# Fitting an antibody to a Flavobacterium chemotaxis protein

How should an antibody cover a surface where nonpolar side chains, charged groups and exposed backbone lie side by side? Burying the nonpolar parts is generally favorable, but polar groups stripped of water need new partners. This is the problem posed by a site on the chemotaxis response regulator protein-glutamate methylesterase from Flavobacterium.

The target sequence, possibly a single domain of the protein: MEAASQKTFYKKVLVVDDNPTDRFIAKKMIEKCSFAQETILCESAQQALEYLIALEDEPDALPDFIFLDISMPGMDGYEFLEQYATFPEVIKAKCIILMLTTSLHPDDIERAQSNPLVIRFINKPISRDKLEMISNDFPAEN

The starting antibody Fv: VH: QVQLVQSGAEVKKPGASVKVSCKAFGYTDDNYSIHWVRQAPGQGLEWVGWISMDSGHTNYAQKFQGRVTMTRDTSISTAYMELSRLRSDDTAVYYCARQLWETKYIDIWGQGTMVTVSS VL: DIQMTQSPSSVSASVGDRVTIACRASESVYMNLNWYQQRPGKAPQLLIYAARFRHSGVPSRFSGSGSGTDFTLTINSLQPEDFATYYCQQLTPSQVTFGGGTKLEIK

Backbone model:
Amino acid sequence: MEAASQKTFYKKVLVVDDNPTDRFIAKKMIEKCSFAQETILCESAQQALEYLIALEDEPDALPDFIFLDISMPGMDGYEFLEQYATFPEVIKAKCIILMLTTSLHPDDIERAQSNPLVIRFINKPISRDKLEMISNDFPAEN
Amino acid sequence: QVQLVQSGAEVKKPGASVKVSCKAFGYTDDNYSIHWVRQAPGQGLEWVGWISMDSGHTNYAQKFQGRVTMTRDTSISTAYMELSRLRSDDTAVYYCARQLWETKYIDIWGQGTMVTVSS
Amino acid sequence: DIQMTQSPSSVSASVGDRVTIACRASESVYMNLNWYQQRPGKAPQLLIYAARFRHSGVPSRFSGSGSGTDFTLTINSLQPEDFATYYCQQLTPSQVTFGGGTKLEIK
């Protein structure tokens, strides 16, 4: 049924967030909403970059979404994007990057809007409403 | 239901200025930008610039820098575009259009305002 | 500045035909490529965003593909209401660029 495709499980999502509580909340909400078949958690930007580049030759195993926290120690979300920009096109064409923020400050929004790799941003915490909006806007292919 | 309604058609002489308004209906916050896009008769779409409804920050296409001013009045949810030193090749339909902050596309368009510049 | 080149500039087709419209960016826009439909005398309407996602209410016969510099819009079974002009577009805060348009006419 055409309408049901907007509620279909995505294959895989990646959550990149250094905060263990926020990672746990994100994982549990994604599972509760049946948003994805598999949820990969990375506690750092570097770990996430290593995960993604290791899949360069396996595009079907790349995540459909990357939920990327902005504020992380060491390499932050924007520094992640600088490194990600150098990655093979197959990765950048597959993964949809959604920035996670605790702020609706205009400077943060405009900065995210200026990065061509960021598709949308989401105010934390990840909620059912926000996951439903994502699935409506980015329906899974059938 | 969100809707953008623009001011009516204008006829101007070369050298004059025009100010077009764009009022948003059915919206509850200022977390969006208004783009202005024009279309000369029989031609394609040309971006003029945008204004943030929240901050009033603007960005103009280089071609219009120095001739265009965009403003807004958040108390009545209205954006304005003023184009000065009009020339005959400024004759076009001028559209306002909305971009929600979290997106990278324009989703709602006004009906367009015809601006005719003739002697 | 990023240039957006559409081809063809016009195409004649019959109801039921499959039509493909191409858009090429002068430098990579990644997935940030949108498609708009403009019926005669009307404002443009969003059709596809982020290269491949249909806007709410857009029929499934419309599909978008591509990334980087080369993009296509495909209409798999033309309907009478599909005869319009189609524009590709990239959008950043500093620059918004439309393609020149592709006029789809009834044969």
């Amino acid at each position: 049924m055409e309408a049901a495709s907007q509620k279909t499980f995505y294959k895989k999502v990646l959550v990149v967030d250094d905060n263990p509580t926020d990672r746990f909340i994100a994982k549990k909400m994604i599972e509760k909403c049946s948003f994805a078949q598999e949820t990969i958690l990375c506690e750092s930007a570097q770990q996430a970059l290593e995960y993604l580049i290791a899949l360069e030759d396996e595009p079907d195993a790349l995540p459909d979404f990357i939920f990327l926290d902005i504020s992380m120690p060491g390499m932050d979300g924007y520094e992640f994007l600088e490194q990600y920009a150098t990655f093979p096109e197959v990765i950048k064409a597959k993964c949809i990057i959604l920035m996670l923020t605790t702020s609706l400050h205009p400077d943060d929004i405009e900065r995210a809007q200026s990065n061509p790799l960021v598709i949308r941003f989401i105010n934390k915490p990840i909620s059912r409403d926000k996951l439903e909006m994502i699935s409506n806007d980015f329906p899974a292919e059938n | 239901q969100v809707q953008l309604v623009q001011s009516g058609a204008e006829v101007k002489k070369p050298g004059a200025s025009v100010k077009v308004s764009c009022k948003a209906f059915g919206y509850t916050d200022d977390n969006y930008s208004i783009h202005w896009v024009r279309q000369a008769p029989g031609q394609g779409l040309e971006w003029v610039g945008w204004i943030s409804m929240d901050s009033g920050h603007t960005n103009y296409a280089q071609k219009f820098q120095g001739r265009v001013t965009m403003t807004r009045d958040t108390s009545i949810s209205t954006a304005y575009m003023e184009l000065s030193r009009l020339r005959s090749d400024d004759t076009a339909v001028y559209y306002c259009a909305r971009q929600l902050w979290e997106t990278k596309y324009i989703d709602i368009w006004g009906q367009g305002t015809m601006v005719t510049v003739s002697s | 500045d990023i240039q957006m080149t559409q081809s063809p500039s016009s195409v004649s087709a019959s109801v039921g035909d499959r039509v493909t419209i191409a858009c090429r960016a002068s430098e990579s826009v990644y997935m940030n490529l949108n498609w708009y439909q403009q019926r005669p005398g009307k404002a443009p309407q969003l059709l596809i965003y982020a290269a491949r996602f249909r806007h709410s209410g857009v029929p499934s016969r419309f599909s978008g593909s591509g990334s980087g510099t080369d993009f296509t819009l495909t209409i798999n079974s033309l309907q009478p209401e599909d005869f319009a002009t189609y524009y590709c577009q990239q959008l950043t805060p500093s620059q918004v660029t439309f393609g020149g348009g592709t006029k789809l006419e009834i044969k």

Antibody residues are marked HC (heavy chain) or LC (light chain), and unmarked residues belong to the target. Numbering is sequential along each chain and follows no antibody scheme. All structures and outcomes here come from computation, not measurement. Each variant is made from, and compared with, the best design so far, called the template.

## 1. HC K104L

Q: Is the HC K104L variant predicted to be the better binder?

A: No, it is predicted to be far worse. In CDR-H3, HC K104 rests against Q113 and hydrogen-bonds to the backbone of Q113, N115 and V118. With leucine, no reliable bound arrangement emerges. A nonpolar side chain probably suits this exposed backbone poorly.

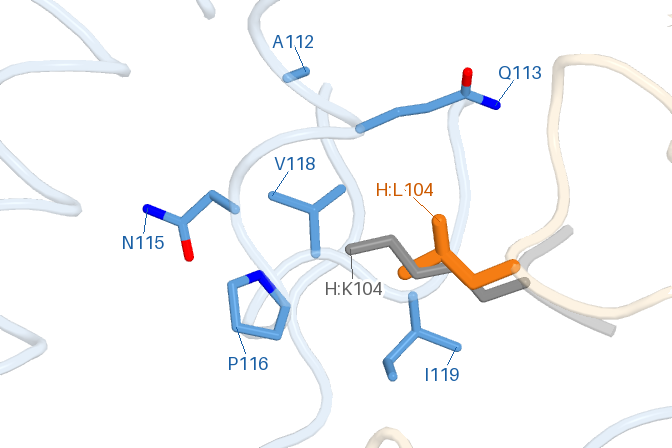
HC K104L, with the old side chain in gray, the new one in orange and target residues including Q113, N115 and V118 in blue. Each close-up shows one of several predicted models, with close polar atoms joined by dashes; only those that persist from model to model count as bonds in the text.

## 2. HC W101Y

Q: Does HC W101Y improve predicted binding?

A: No, it is roughly neutral, and the template stays. Like tryptophan, tyrosine at this CDR-H3 position lies against I109 and F121 while its backbone hydrogen-bonds to Q113. Either aromatic ring seems sufficient to cover this nonpolar patch.

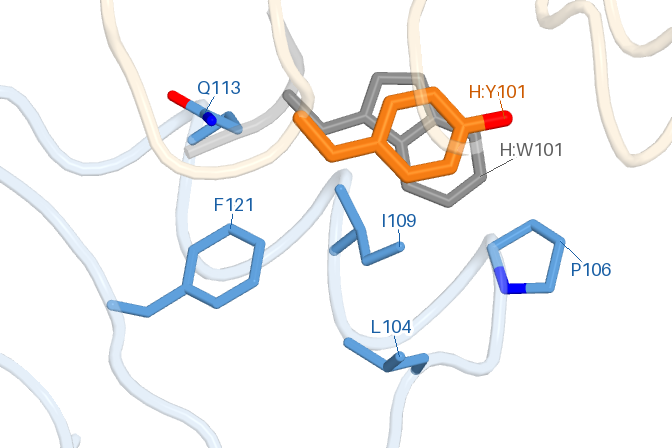
HC W101Y beside target residues I109, Q113 and F121.

## 3. HC K104I

Q: What does HC K104I do to affinity for the target?

A: It sharply reduces predicted affinity, and the antibody can no longer be placed with confidence. Isoleucine's branched hydrocarbon has nothing to offer the backbone of Q113, N115 and V118, so it may crowd polar groups without compensating them.

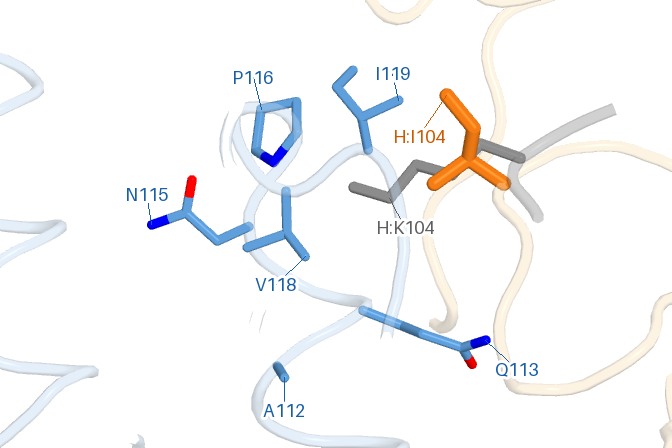
HC K104I with target residues Q113, N115 and V118.

## 4. LC N32D

Q: Would LC N32D be preferred over the template?

A: No, neither is predicted to bind better. In CDR-L1, LC N32 hydrogen-bonds to the backbone of P116. Aspartate cannot donate that bond and simply rests against the proline. The bonds from HC H57 to E110 and from the HC T103 backbone to Q113 also disappear. The contacts do not explain why these losses cost so little.

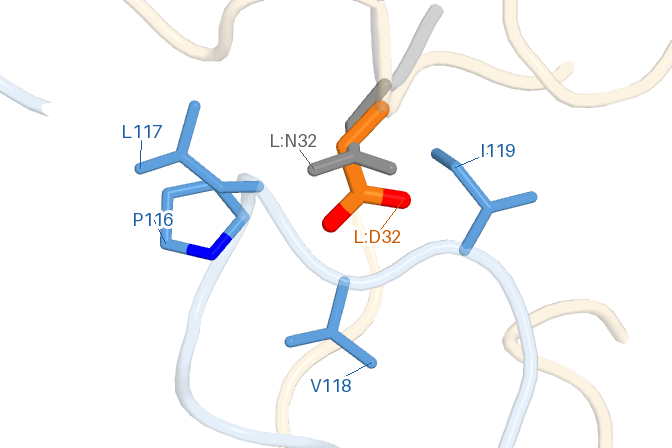
LC N32D near target residues P116, L117, V118 and I119.

## 5. HC K104P

Q: Is HC K104P predicted to bind better than the template?

A: No, it is predicted to be much worse, and it yields no dependable model of the complex. Proline puts a nonpolar ring where lysine reaches toward the target backbone. It also restricts its own backbone, which may distort CDR-H3.

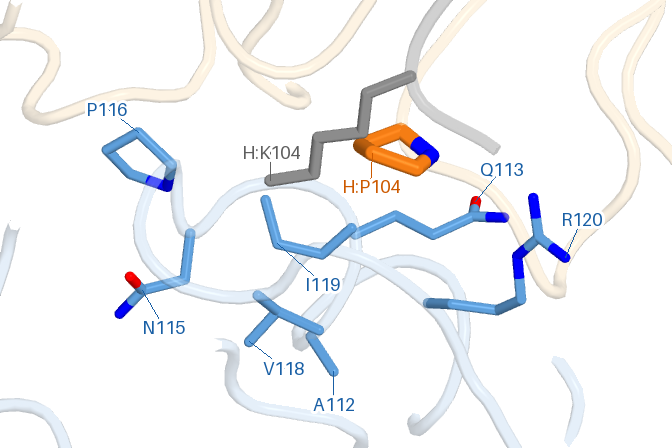
HC K104P with target residues Q113, N115, V118 and R120.

## 6. HC E102S

Q: Does HC E102S improve binding to the target?

A: No, it makes predicted binding worse. HC E102 in CDR-H3 lies along R120 and F121, whereas serine reaches only R120. The shorter side chain probably gives up useful packing. Losing a negative charge near arginine may also matter, although no salt bridge is modelled there.

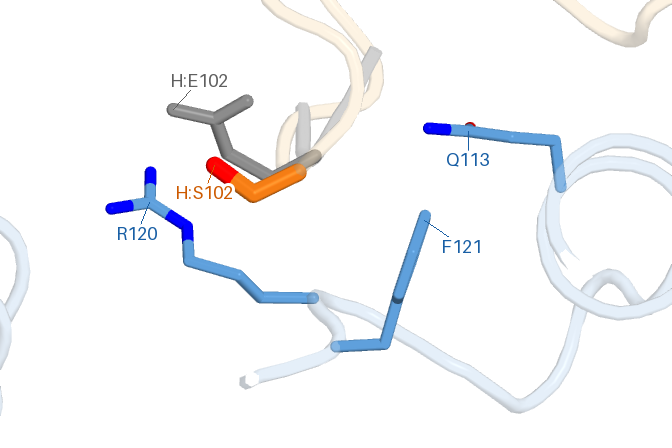
HC E102S beside target residues Q113, R120 and F121.

## 7. HC K104V

Q: How does HC K104V affect affinity?

A: It greatly lowers predicted affinity. No trustworthy bound structure results, so the explanation is an inference: valine, like the other nonpolar replacements, seems a poor neighbor for the backbone groups that lysine engages.

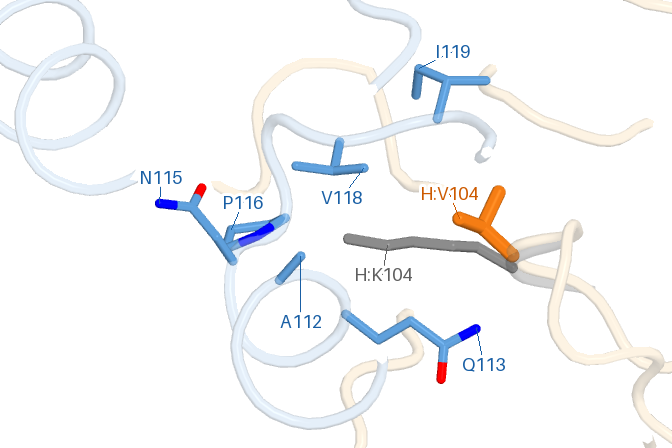
HC K104V near target residues Q113, N115 and V118.

## 8. LC M31Y

Q: Would LC M31Y be preferred for engaging the target?

A: No, the template is predicted to bind far better. LC M31 in CDR-L1 nestles against A93, I96 and I119, while the tyrosine variant finds no convincing placement. A rigid ring tipped with a hydroxyl may be too bulky for a nonpolar space that accommodates flexible methionine.

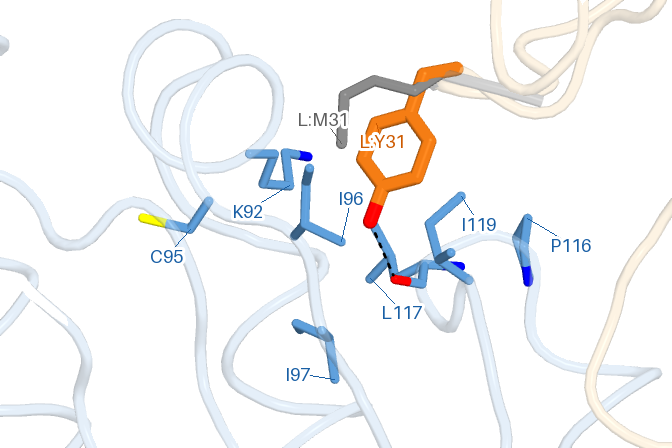
LC M31Y among target residues K92, C95, I96 and I119.

## 9. HC S33Y

Q: Is the HC S33Y variant predicted to be the better binder?

A: Yes, it is predicted to be better, and it becomes the template. HC S33 in CDR-H1 makes no consistent contact, whereas tyrosine just grazes I109, E110 and Q113. The ring may fill spare room or steady neighboring loops, but such light contacts do not fully explain the gain.

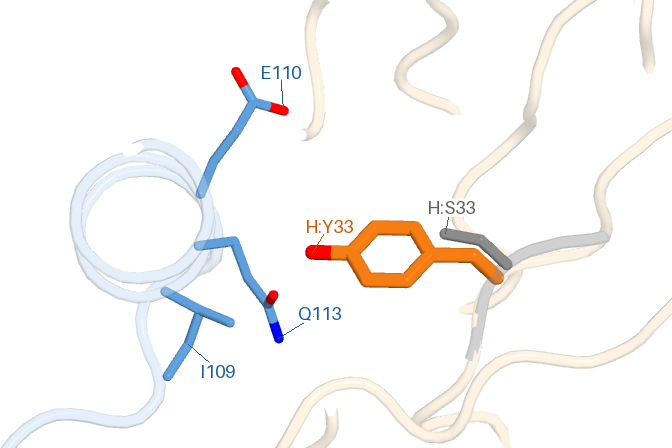
HC S33Y with target residues I109, E110 and Q113.

## 10. HC K104V

Q: With HC S33Y in place, does HC K104V improve binding?

A: No, predicted binding is worse. Valine touches I119 but gives up lysine's bonds to the backbone of Q113, N115 and V118. Elsewhere, HC Y33 gains a hydrogen bond to Q113, LC N32 meets P116 and LC T92 meets S114. These additions apparently do not offset a nonpolar group beside polar backbone.

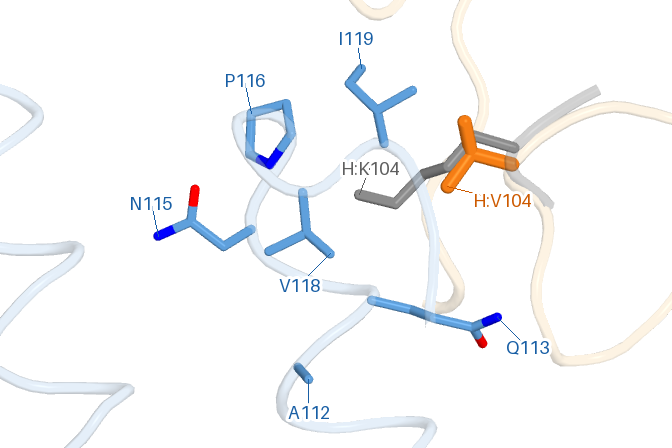
HC K104V with target residues Q113, N115, V118 and I119.

## 11. HC K104L

Q: What does HC K104L do to affinity on this template?

A: It reduces predicted affinity severely. Leucine sits against Q113 and I119, and LC T92 gains contact with S114, but lysine's hydrogen bonds are gone. Filling this space with hydrocarbon again appears to be a poor substitute for a polar side chain.

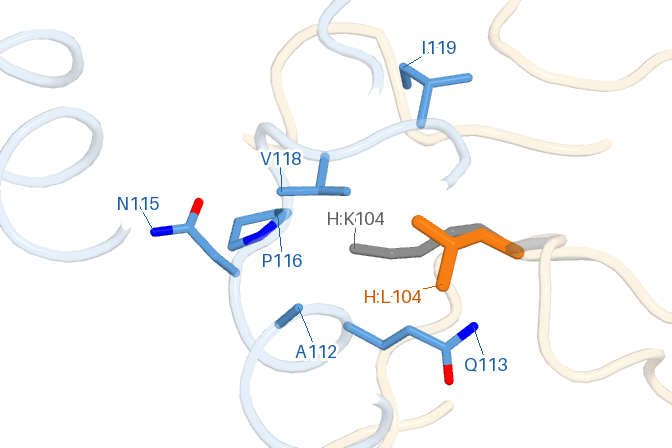
HC K104L beside target residues Q113, V118 and I119.

## 12. LC V29F

Q: Would LC V29F be preferred over the template?

A: No, the template is expected to bind much better. LC V29 in CDR-L1 only brushes P116, while phenylalanine presses against it. New hydrogen bonds also link HC Q99 to Q113 and HC K104 to the A112 backbone. These gains do not explain the result; the large ring may strain the loop that carries it.

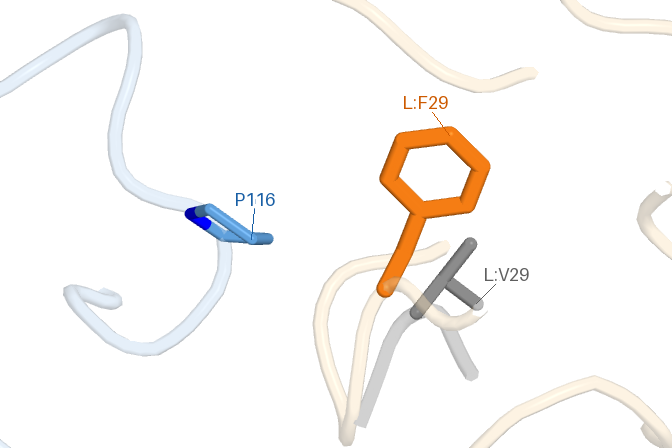
LC V29F next to target residue P116.

## 13. LC Y30L

Q: Is LC Y30L predicted to give the better binder?

A: No, it is predicted to be far worse. LC Y30 in CDR-L1 spans K92, P116 and L117. Leucine keeps P116 and L117 but misses K92, and LC M31 loses touch with I96. Hydrogen bonds appear from HC Q99 to Q113 and from LC N32 to the P116 backbone, with added packing on that proline, yet they seem unable to replace the ring's broad coverage.

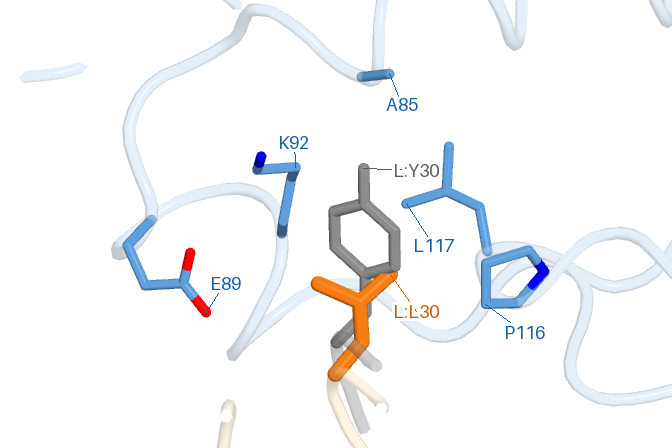
LC Y30L with target residues K92, P116 and L117.

## 14. LC M31L

Q: Does LC M31L improve binding to the target?

A: Yes, predicted binding improves, and the edit joins HC S33Y in the template. Methionine here contacts A93 and I96, while leucine contacts only A93. In CDR-L2, LC R52 gains hydrogen bonds to the backbone of A93 and K94, and LC F53 loses contact with P139. Leucine is nonpolar and more compact than tyrosine, which may let the neighboring loop settle favorably.

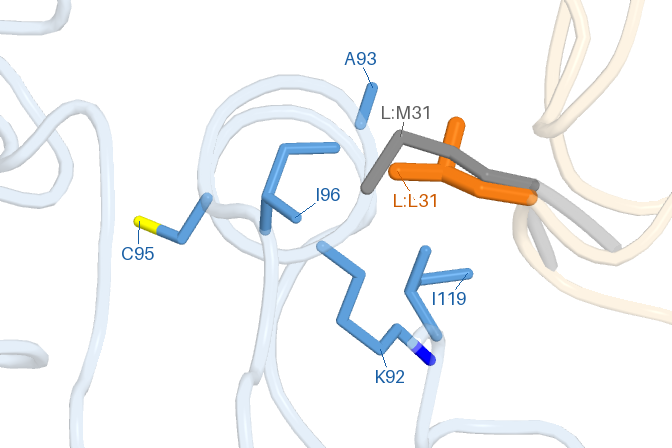
LC M31L among target residues A93, I96 and I119.

## 15. HC K104N

Q: What effect does HC K104N have on affinity?

A: It leaves predicted affinity about the same, so lysine stays. Asparagine retains only the bond to the V118 backbone. HC Y33 gains a bond to Q113, LC F53 meets P139 and LC P93 meets E110, while HC Y105 loses its bond to R120 and LC R52 its bonds to A93 and K94. A polar amide seems acceptable here, perhaps helped by these exchanges.

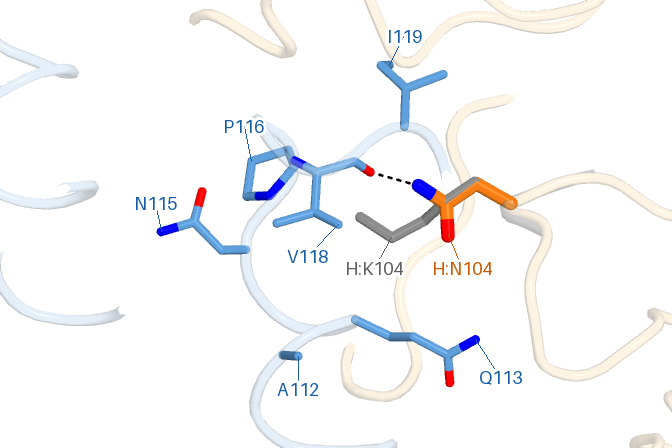
HC K104N near target residues Q113, N115 and V118.

## 16. HC K104T

Q: Would HC K104T be preferred for engaging the target?

A: No, it is predicted to be comparable, and the template is kept. Threonine touches I119 and makes none of lysine's hydrogen bonds. HC Y33 bonds to Q113, LC F53 meets P139, LC T92 replaces LC P93 against S114, and LC R52 releases A93 and K94.

Lysine's bonds therefore look dispensable on this template. Threonine's hydroxyl may suit the polar surroundings better than valine's methyl, but valine appears only on earlier templates, so the comparison does not isolate polarity.

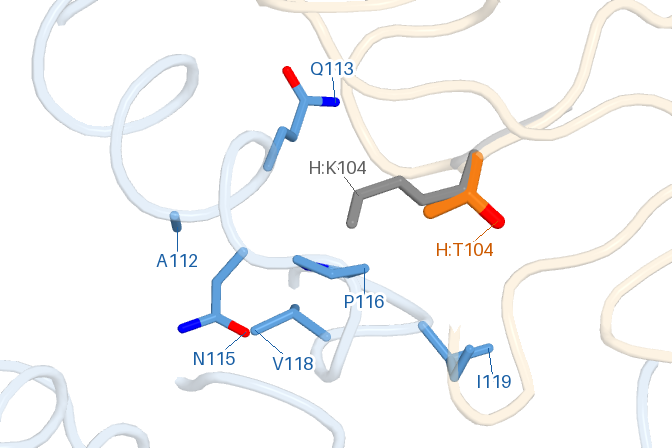
HC K104T with target residues Q113, V118 and I119.

## 17. LC P93L

Q: Is the LC P93L variant predicted to be the better binder?

A: Yes, it is predicted to be better, and the edit is carried forward. LC P93 in CDR-L3 rests on Q113 and S114. Leucine lies against E110 and Q113 and forms a backbone-to-backbone hydrogen bond with Q113. Replacing proline frees a backbone NH and relaxes the loop, which plausibly permits that bond.

LC T92 also gains contact with S114 and P116, and LC F53 with P139. The improvement comes despite lost bonds from HC K104 to the Q113 backbone and from LC R52 to A93 and K94.

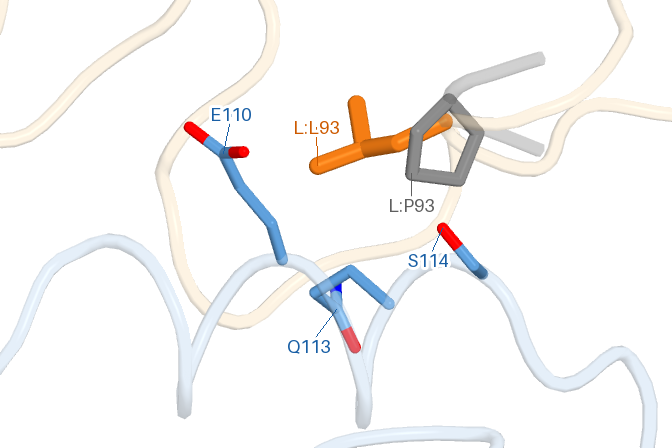
LC P93L beside target residues E110, Q113 and S114.

## What this target wants from a binder

The best design overall combines HC S33Y with LC M31L/P93L. It is predicted to bind far better than the start, and its interface is modelled with confidence.

Its sequence: VH: QVQLVQSGAEVKKPGASVKVSCKAFGYTDDNYYIHWVRQAPGQGLEWVGWISMDSGHTNYAQKFQGRVTMTRDTSISTAYMELSRLRSDDTAVYYCARQLWETKYIDIWGQGTMVTVSS VL: DIQMTQSPSSVSASVGDRVTIACRASESVYLNLNWYQQRPGKAPQLLIYAARFRHSGVPSRFSGSGSGTDFTLTINSLQPEDFATYYCQQLTLSQVTFGGGTKLEIK

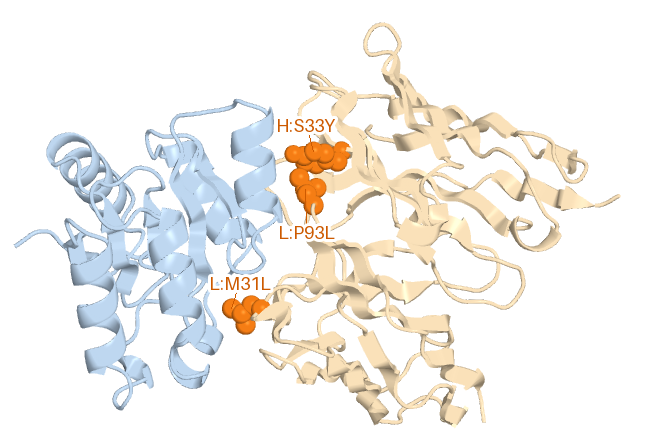
The whole final complex, with the target in pale blue, the binder in pale orange and side chains that differ from the start as orange spheres.

In CDR-H3, the predictions favor an aromatic ring at HC 101 over I109 and F121, and glutamate's reach at HC 102 along R120 and F121. At HC 104 they favor a polar side chain facing the backbone from Q113 to V118. Lysine serves throughout, with asparagine and threonine comparable once HC S33Y and LC M31L are present.

Around that loop, they favor tyrosine at HC 33, a broad tyrosine ring at LC 30 across K92, P116 and L117, and leucine at LC 31 against A93. At LC 93 they favor leucine, whose side chain and backbone both engage the target. LC Y49 and LC F53 cover F138 in the model, though no edit tests their contribution.

The predictions argue against nonpolar residues at HC 104, bulky rings at LC 29 and LC 31, and smaller side chains at HC 102 and LC 30. Added contacts alone are an unreliable guide, since several variants gain them and are still predicted to bind worse.